Nanobody mutations against a Vibrionaceae DUF3024 protein

The target was a DUF3024 domain-containing protein from Vibrionaceae, and the sequence used may be just one domain of it.

Target sequence: MTFSIEEKSDYEVAIKKLLENRAERAKSNGVDLGYRFKRHSIEIFECHPSELHEAGYFEFKVAKVTFVKTKQHWNIYRITGNLKWVSYRRCPGVVALNDALTVIEQDEDRLFWGVAC

The binder was a 116-residue nanobody, numbered here sequentially rather than by an antibody scheme.

Starting nanobody: QVQLQESGGGLVQAGGSLRLSCVASGRISSRTIMVWFRQAPGKERKFVAAILGNLTDLAESVKGRFTISRDNAKNTVHLQMNSLKPEDTAVYYCHSYDLGTKEEYWGKGTQVTVSS

Co-folded model of the target and the binder:
């Protein structure tokens, strides 16, 4: 199952506000910010333009949040060096999406963002 | 001015492992993307792995087999290469790009040869 159209619309408002908070910092470093929906997950990433990559950019995965319907909460994940998602130990899950996005935006442990922070 | 020095290359049988290191002569900042490229004989350089802070990217052909990591205290980036295949045979180059200054540097490369 995936998010409904109404759910995506509501979540996109929150996600875009988070990206706007960091957009100027990202632009000053030549970096674009993005997100995508996958099933019940939202992936957030930095796109770093580079002619050295055949796609024209490196995509650095910043965070993933996954809605767990049975628990009615969001799990928070960070990326590892072999591109596996691992639970964010300081705050593995929260009830509200905005709280998960706040945790990611604040990045207290400096584990999510590259240069856009 | 930064100089990059790769090490850890060599000859290994298919299925084996190697660990490449890239040491920078100057301090690499949190704004520096460190990248591994490889070039097989007669081919163009191809992206292998990149790291920026704690963020990483891997080429599709090496996902699940390679891991990139960074030791900022030693100005060193590592590429752990497991389950090596003959098609991984190449000269591996370390590359740095500072997002703030736009300065970039290349290492001289280290040969990796995987025999069947």
């Amino acid at each position: 199952m995936t998010f409904s159209i109404e759910e995506k619309s509501d979540y996109e408002v929150a996600i875009k506000k988070l990206l706007e908070n960091r957009a100027e910092r990202a632009k000053s470093n030549g970096v674009d910010l993005g997100y995508r929906f996958k099933r019940h997950s939202i992936e957030i990433f930095e796109c770093h333009p580079s002619e050295l990559h055949e796609a024209g950019y490196f995509e650095f995965k910043v965070a993933k949040v996954t809605f767990v319907k049975t628990k009615q909460h969001w799990n928070i994940y960070r990326i590892t060096g072999n591109l596996k998602w691992v639970s964010y130990r300081r705050c593995p899950g929260v009830v509200a999406l905005n709280d998960a996005l706040t945790v990611i935006e604040q990045d207290e442990d400096r584990l999510f963002w590259g240069v856009a922070c | 001015q930064v100089q990059l020095q790769e090490s850890g290359g060599g000859l290994v049988q298919a299925g084996g492992s190697l660990r490449l290191s890239c040491v920078a002569s100057g301090r690499i900042s949190s704004r520096t993307i460190m990248v591994w490229f490889r070039q097989a004989p007669g081919k163009e350089r191809k992206f292998v792995a990149a790291i920026l802070g704690n963020l990483t990217d891997l080429a599709e052909s090496v996902k699940g087999r390679f891991t990139i990591s960074r030791d900022n205290a030693k100005n060193t980036v590592h590429l752990q290469m497991n389950s090596l295949k003959p098609e991984d045979t190449a000269v591996y180059y370390c590359h740095s790009y500072d997002l703030g200054t736009k300065e970039e540097y290349w290492g001289k490369g280290t040969q990796v040869t995987v025999s069947s």

The site centered on a target strand carrying Phe58 and Phe60, flanked by loops that included Leu52 and His53, Gly81 to Leu83, and Trp113 and Gly114. The starting nanobody covered it with CDR2, CDR1, one CDR3 residue and several framework residues. All structures and outcomes here were model predictions, not laboratory measurements.

In each trial, a script mutated the current lead, meaning the best design so far, and the variant was compared with that lead. Mutations always refer to the nanobody.

Trial 1. Leu52→Met, Asn54→Tyr and Asp57→Tyr, all in CDR2, were together predicted to diminish binding sharply. Leu52 had rested on target Phe60 and Gly114, Asn54 had only grazed the target, and Asp57 had touched target Phe60 while hydrogen bonding to the Glu59 backbone. The variant could not be placed reliably, so no single mutation could be blamed. The starting design remained the current lead.

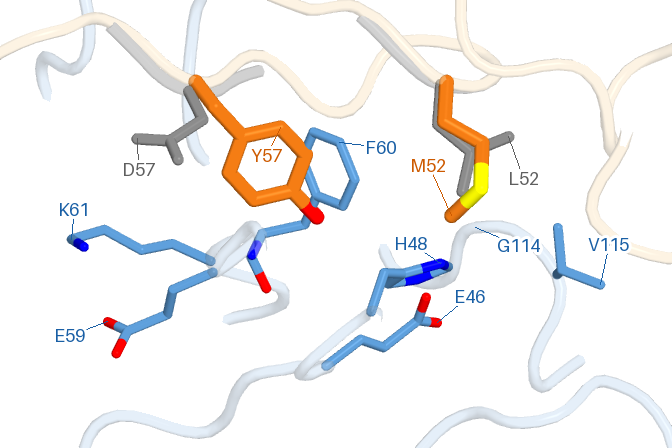
Asp57→Tyr and Leu52→Met laid onto the earlier design's pose near target Glu59, Phe60 and Gly114, with old side chains gray, new ones orange and target residues blue. Only one of the repeated predictions is pictured each time, with dashes for its possible hydrogen bonds; the text goes by what most predictions agree on, which may be fewer bonds.

Trial 2. With Asp57→Gly alone in CDR2, the nanobody was predicted to bind far more weakly. Again no dependable complex emerged. Glycine removed the side chain beside target Glu59 and Phe60 and allows much more backbone motion, so lost contact or a looser loop could have been responsible. The mutation was dropped.

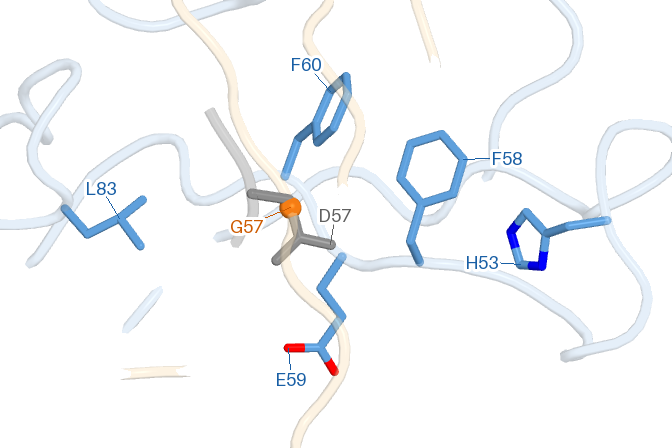
Asp57→Gly near target Phe58, Glu59 and Phe60.

Trial 3. Thr56→Val in CDR2 was predicted to boost binding. Threonine had hydrogen bonded to the backbone of target Thr80 and touched Gly81. Valine, similar in shape but with a methyl in place of the hydroxyl, gave up that bond, kept Gly81 and reached Leu83. Nonpolar contact with the leucine apparently outweighed the polar bond. This variant became the current lead.

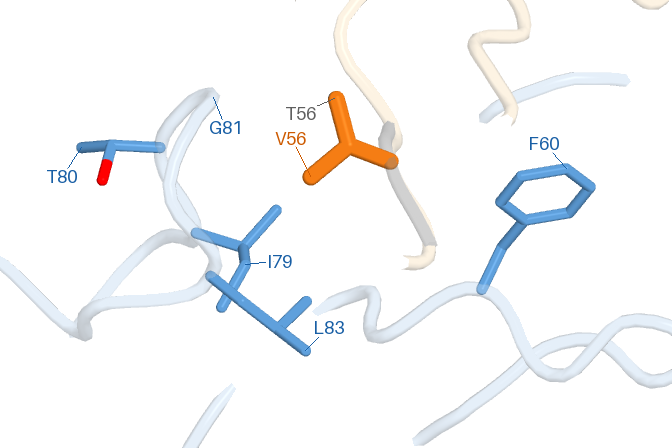
Thr56→Val beside target Thr80, Gly81 and Leu83.

Trial 4. The variant with Leu55→Arg in CDR2 was predicted to bind more tightly. Leucine had lain against target Phe60, Val62, Trp113 and Gly114. Arginine kept Phe60, formed a salt bridge with Glu46 and hydrogen bonded to the backbone of Phe60 and Lys61. Elsewhere, nanobody Asp57 gained a hydrogen bond to target His53, while a few packing contacts disappeared. The spot seemed to suit a long chain whose positive tip could reach oxygens that leucine could not use. Arg55 was carried forward.

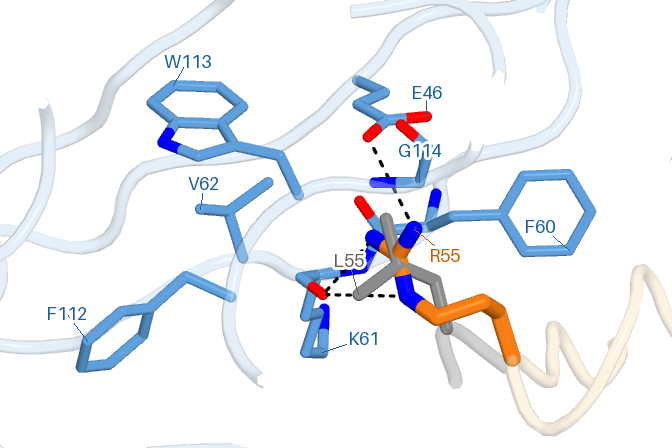
Leu55→Arg among target Glu46, Phe60, Lys61 and Trp113.

Trial 5. Ser30→Asp in CDR1, Asn54→Phe in CDR2 and Tyr97→Gln in CDR3 were jointly predicted to boost binding. Asp30 settled against target Val115, which serine had only brushed. Phe54 lay on target Leu111, whereas asparagine had hardly reached the target. Gln97 grazed target Phe58, where tyrosine had made no lasting contact. An aromatic ring on a leucine was a plausible source of the gain, but none of the mutations was tested alone. All three entered the current lead.

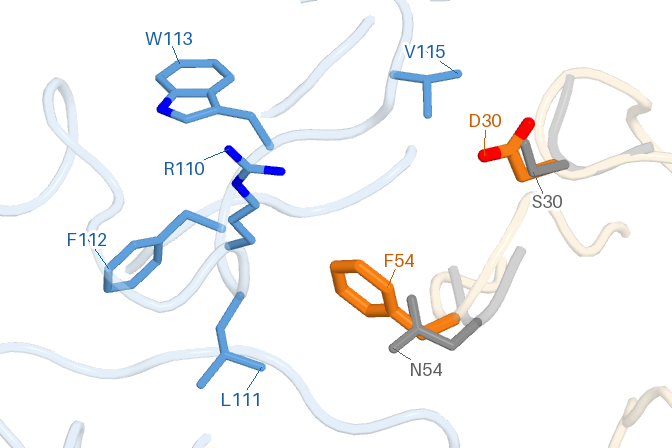
Asn54→Phe and Ser30→Asp near target Leu111, Trp113 and Val115.

Trial 6. Arg55→Lys in CDR2 was predicted to boost binding further. The salt bridge to target Glu46 and a contact with Trp113 went away. Lysine instead lay along target Phe60 and Gly114 and hydrogen bonded to the backbone of Lys61 and Phe112. Nanobody Arg31 and Leu52 also picked up target Val115, although some other contacts were lost. The smaller ammonium tip perhaps fitted the backbone oxygens better, and the salt bridge was evidently dispensable. The current lead now carried Lys55.

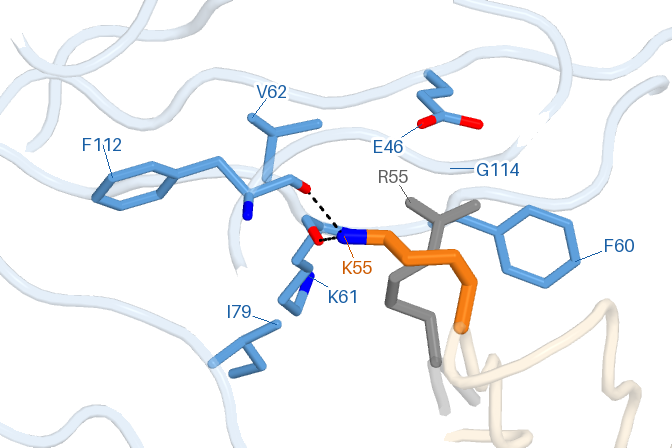
Arg55→Lys among target Glu46, Phe60, Lys61, Phe112 and Gly114.

Trial 7. Leu99→Trp in CDR3 was predicted to diminish binding. Leucine had only skimmed target His48, Val115 and Ala116, while tryptophan pressed on Asn29 and Ala116. Nanobody Arg31 lost its hydrogen bond to target Asn29, and both Arg31 and Leu52 lost Val115. The large ring may have disturbed the packing around it. Leu99 stayed.

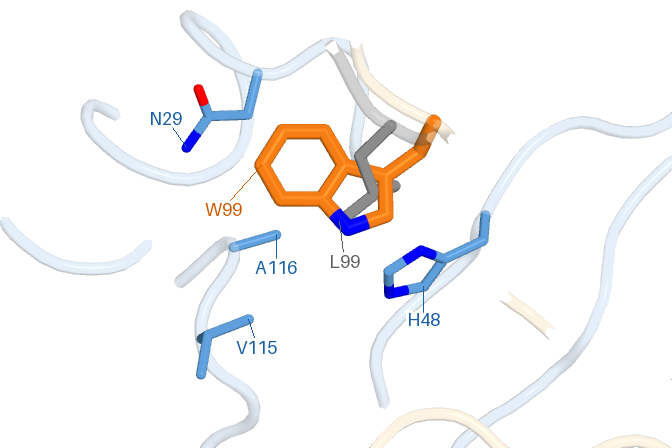
Leu99→Trp near target Asn29, Val115 and Ala116.

Trial 8. A variant combining Leu52→Arg, Phe54→Tyr and Lys55→Tyr in CDR2 was predicted to bind much more weakly. The original residues had covered target Phe60, Val115, Leu111 and Trp113, with Lys55 also bonding to the target backbone. The model found no trustworthy arrangement for their replacements. A charge at the nonpolar position 52 and the loss of the lysine tip were both reasonable suspects, but could not be separated. The current lead was unchanged.

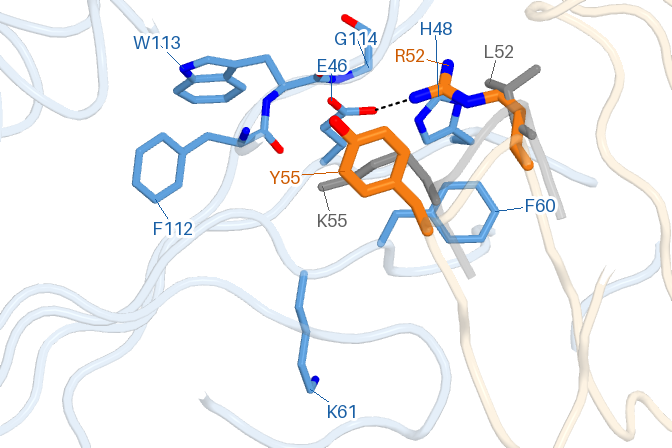
Lys55→Tyr and Leu52→Arg near target Phe60, Lys61, Phe112 and Gly114.

Trial 9. Phe54→Tyr, Lys55→Arg and Val56→Pro, again in CDR2, were predicted to diminish binding. Tyr54 kept target Leu111 but lost Trp113. Arg55 restored the salt bridge with target Glu46 and bonded to the backbone of Lys61, Phe112 and Trp113, while Pro56 added target Ile79, Thr80 and Gly81 to the Leu83 contact. These richer contacts did not explain the decline. Arginine had already trailed lysine, and proline may have strained the loop, but neither was isolated here. None was kept.

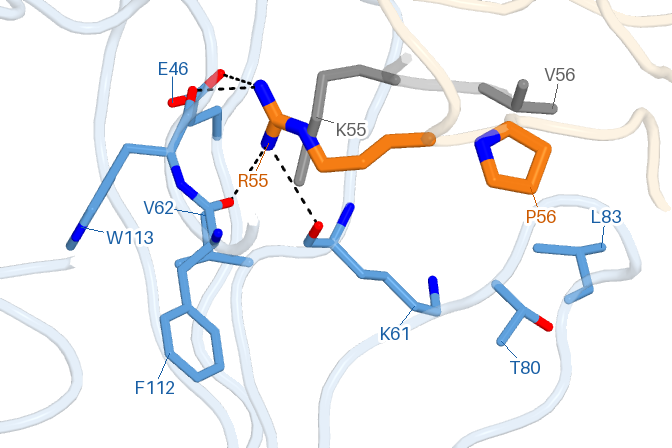
Lys55→Arg and Val56→Pro near target Glu46, Lys61, Thr80, Leu83 and Trp113.

Trial 10. Leu58→Met in CDR2 left predicted binding essentially unchanged. Both side chains rested on target Leu83, suggesting that either medium-sized nonpolar residue could do the job. Nanobody Asp57 gained a hydrogen bond to target His53, with no evident benefit. The current lead retained leucine.

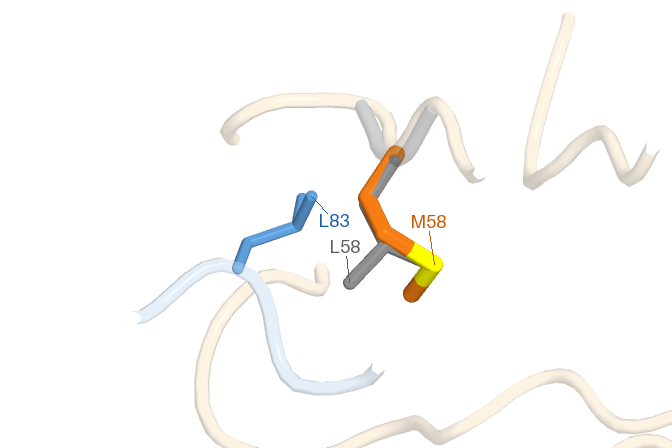
Leu58→Met against target Leu83.

Trial 11. With Leu99→Val in CDR3, the nanobody was predicted to bind about as tightly as before. Valine touched target Asn29 in place of leucine's glancing contacts, and nanobody Arg31 kept its partners. Set beside tryptophan, this suggested an edge position that tolerated a smaller residue better than a bulky one. Valine was not adopted.

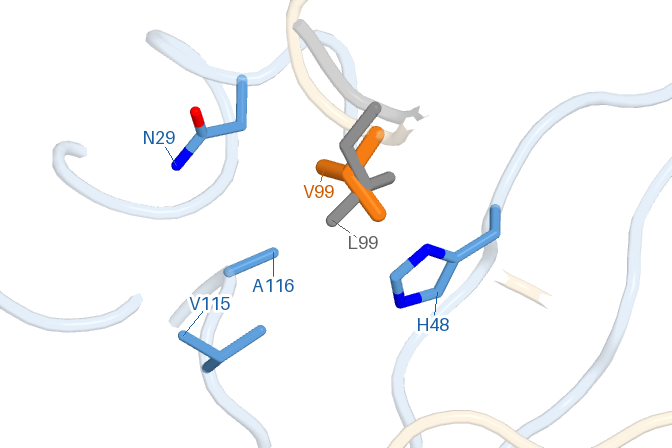
Leu99→Val near target Asn29, His48, Val115 and Ala116.

Trial 12. Ile33→Glu in CDR1 was predicted to diminish binding severely. Glutamate still touched target Phe58, as isoleucine had, and added a hydrogen bond to His48. However, nanobody Arg31 lost target Val115, and nanobody His95 lost target Leu52. Stripping water from a carboxylate beside an aromatic ring probably cost more than the new bond repaid. Ile33 was retained.

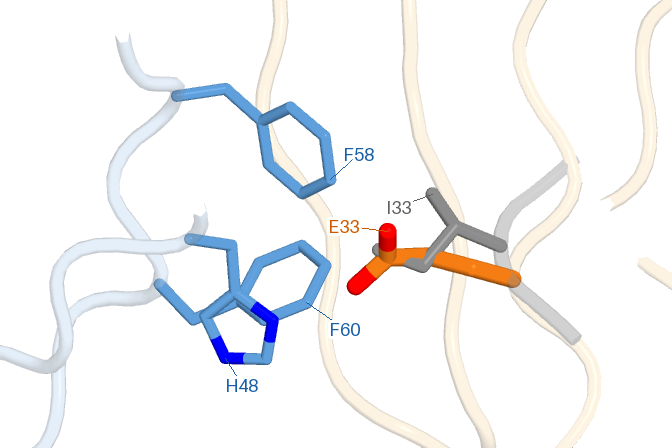
Ile33→Glu beside target His48, Phe58 and Phe60.

Trial 13. Gly100→Leu in CDR3 made little difference to predicted binding. Glycine had no consistent target contact, and leucine only brushed target Asn29, so the added side chain presumably buried little surface. Nanobody Arg31 lost its hydrogen bond to Asn29 without apparent cost. The current lead kept glycine.

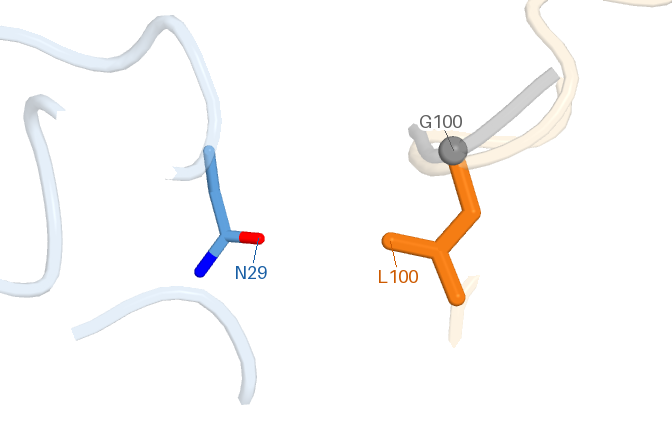
Gly100→Leu near target Asn29.

Trial 14. The Asp57→Glu variant, altered in CDR2, was predicted to bind about as well as the current lead. Glutamate preserved the hydrogen bond to the target Glu59 backbone and the packing with Glu59 and Phe60. Its extra length also reached target Phe58 and allowed a hydrogen bond to His53. Unlike glycine, either acid seemed to fill this position adequately, and Asp57 stayed.

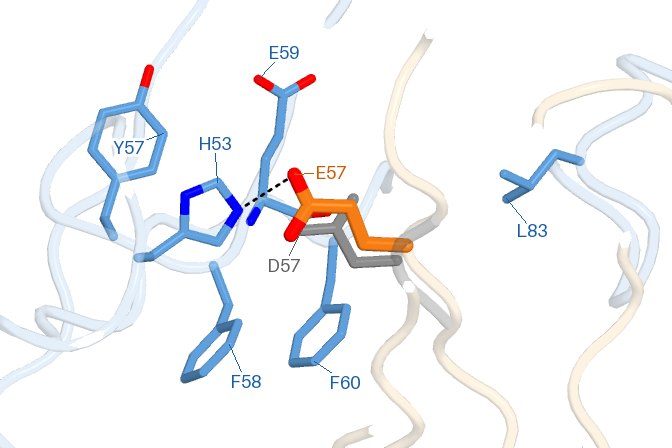
Asp57→Glu among target His53, Phe58, Glu59 and Phe60.

Trial 15. For Leu52→Trp in CDR2, the prediction was far weaker binding. Leucine had sat on target Phe60 and Val115, and tryptophan additionally reached target Val31, Glu46, His48 and Gly114. Meanwhile, nanobody Ile33 lost target Phe58, and nanobody Arg31 lost both its partners. The ring was probably too large for this central spot and pushed CDR1 out of place. It was rejected.

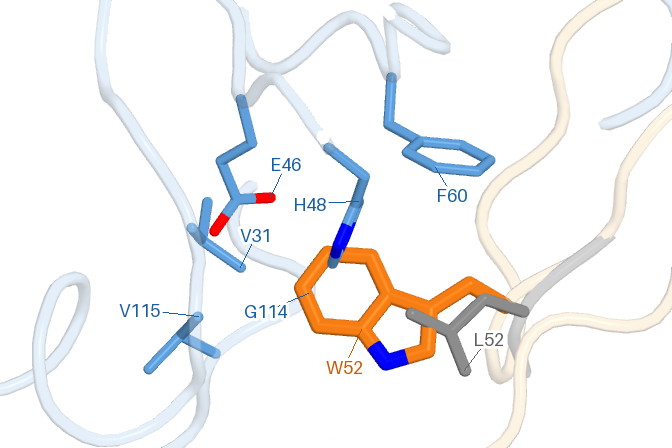
Leu52→Trp among target Glu46, His48, Phe60 and Val115.

Trial 16. Arg31→Ser in CDR1 was predicted neither to boost nor to diminish binding appreciably. Arginine had hydrogen bonded to target Asn29 and touched Val115, while serine made no persistent contact. Those interactions therefore seemed to be worth little, and their loss was unlikely by itself to explain the declines in trials 7, 12 and 15. The current lead kept Arg31.

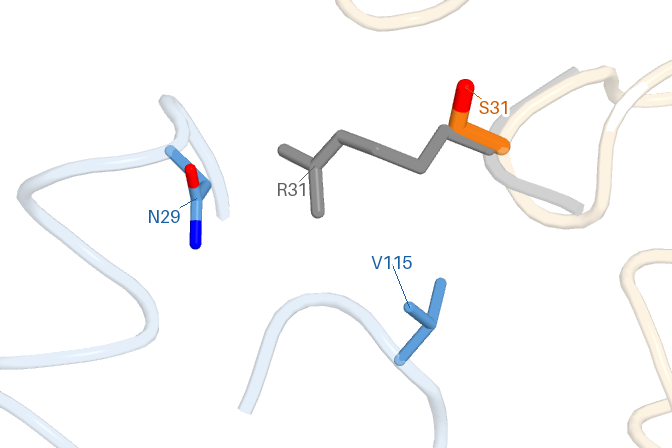
Arg31→Ser near target Asn29 and Val115.

Trial 17. Predicted binding held roughly steady with Val35→Gln in CDR1. Glutamine exchanged valine's packing on target Phe58 for a hydrogen bond to His53. Nanobody Phe47 also lost target Phe58 and nanobody Asp57 lost its backbone bond, while Lys63 and Leu99 gained contacts. The gains and losses may have cancelled, and Val35 remained.

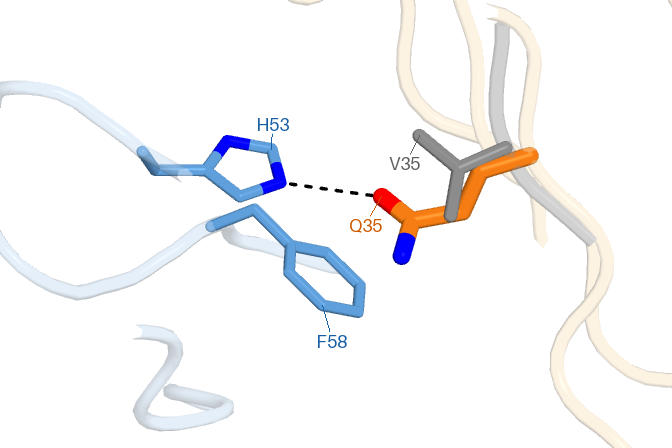
Val35→Gln beside target His53 and Phe58.

Trial 18. Ala50→Val, Phe54→Arg and Asp57→His in CDR2 were together predicted to diminish binding greatly. Ala50 had nestled against target Phe58 and Phe60, Phe54 against Leu111 and Trp113, and Asp57 against Glu59 and Phe60. No credible binding geometry was obtained for the variant. Crowding at position 50, lost aromatic packing at 54 or removal of the acid at 57 could each have contributed. All were discarded.

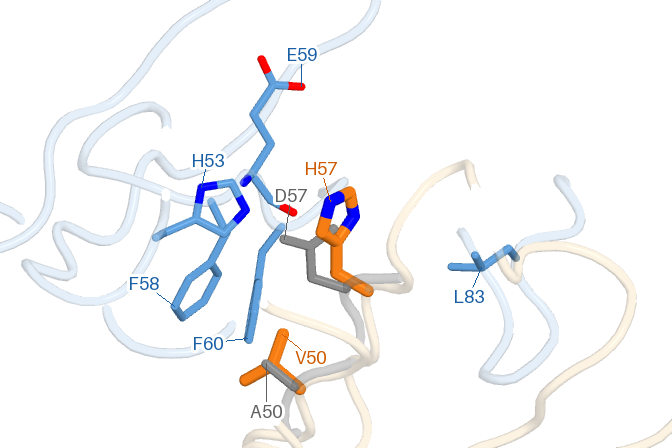
Asp57→His and Ala50→Val near target Phe58, Glu59 and Phe60.

The best design overall was the one from trial 6, which differed from the start by Ser30→Asp, Asn54→Phe, Leu55→Lys, Thr56→Val and Tyr97→Gln. It was predicted to bind far more tightly than the starting nanobody, and its interface was modelled with confidence.

Final nanobody: QVQLQESGGGLVQAGGSLRLSCVASGRISDRTIMVWFRQAPGKERKFVAAILGFKVDLAESVKGRFTISRDNAKNTVHLQMNSLKPEDTAVYYCHSQDLGTKEEYWGKGTQVTVSS

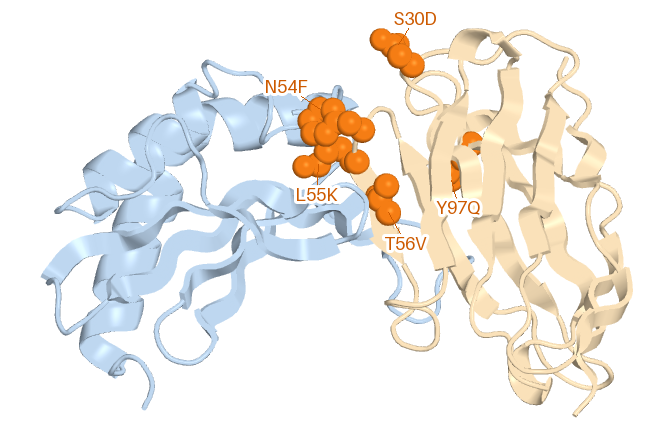
The final complex, with the target pale blue, the nanobody pale orange and side chains that differ from the start as orange spheres.

The predictions favored an interface carried mainly by CDR2, with compact nonpolar side chains covering target Phe58 and Phe60: nanobody Ile33, Ala50 and Leu52. Nanobody Phe37, His95 and Trp106 surrounded target Leu52, and Phe47 met target His53 and Phe58, though these nanobody positions were never varied.

At nanobody position 55, the predictions preferred a long, positive side chain able to reach the target backbone, with lysine ahead of arginine and arginine ahead of leucine. They favored valine at 56 and accepted leucine or methionine at 58, all against target Leu83. Either acid served at 57, beside the target Glu59 backbone. Phe54 on target Leu111 and Trp113 belonged to a favorable combination, although its own share was unknown. Positions 31, 35, 99 and 100 tolerated the serine, glutamine, valine and leucine tried there, respectively.

The predictions argued against glycine at 57, a negative charge at 33, and tryptophan at 52 or 99. Extra contacts were not enough in themselves, since several variants touched more of the target yet were predicted to bind more weakly.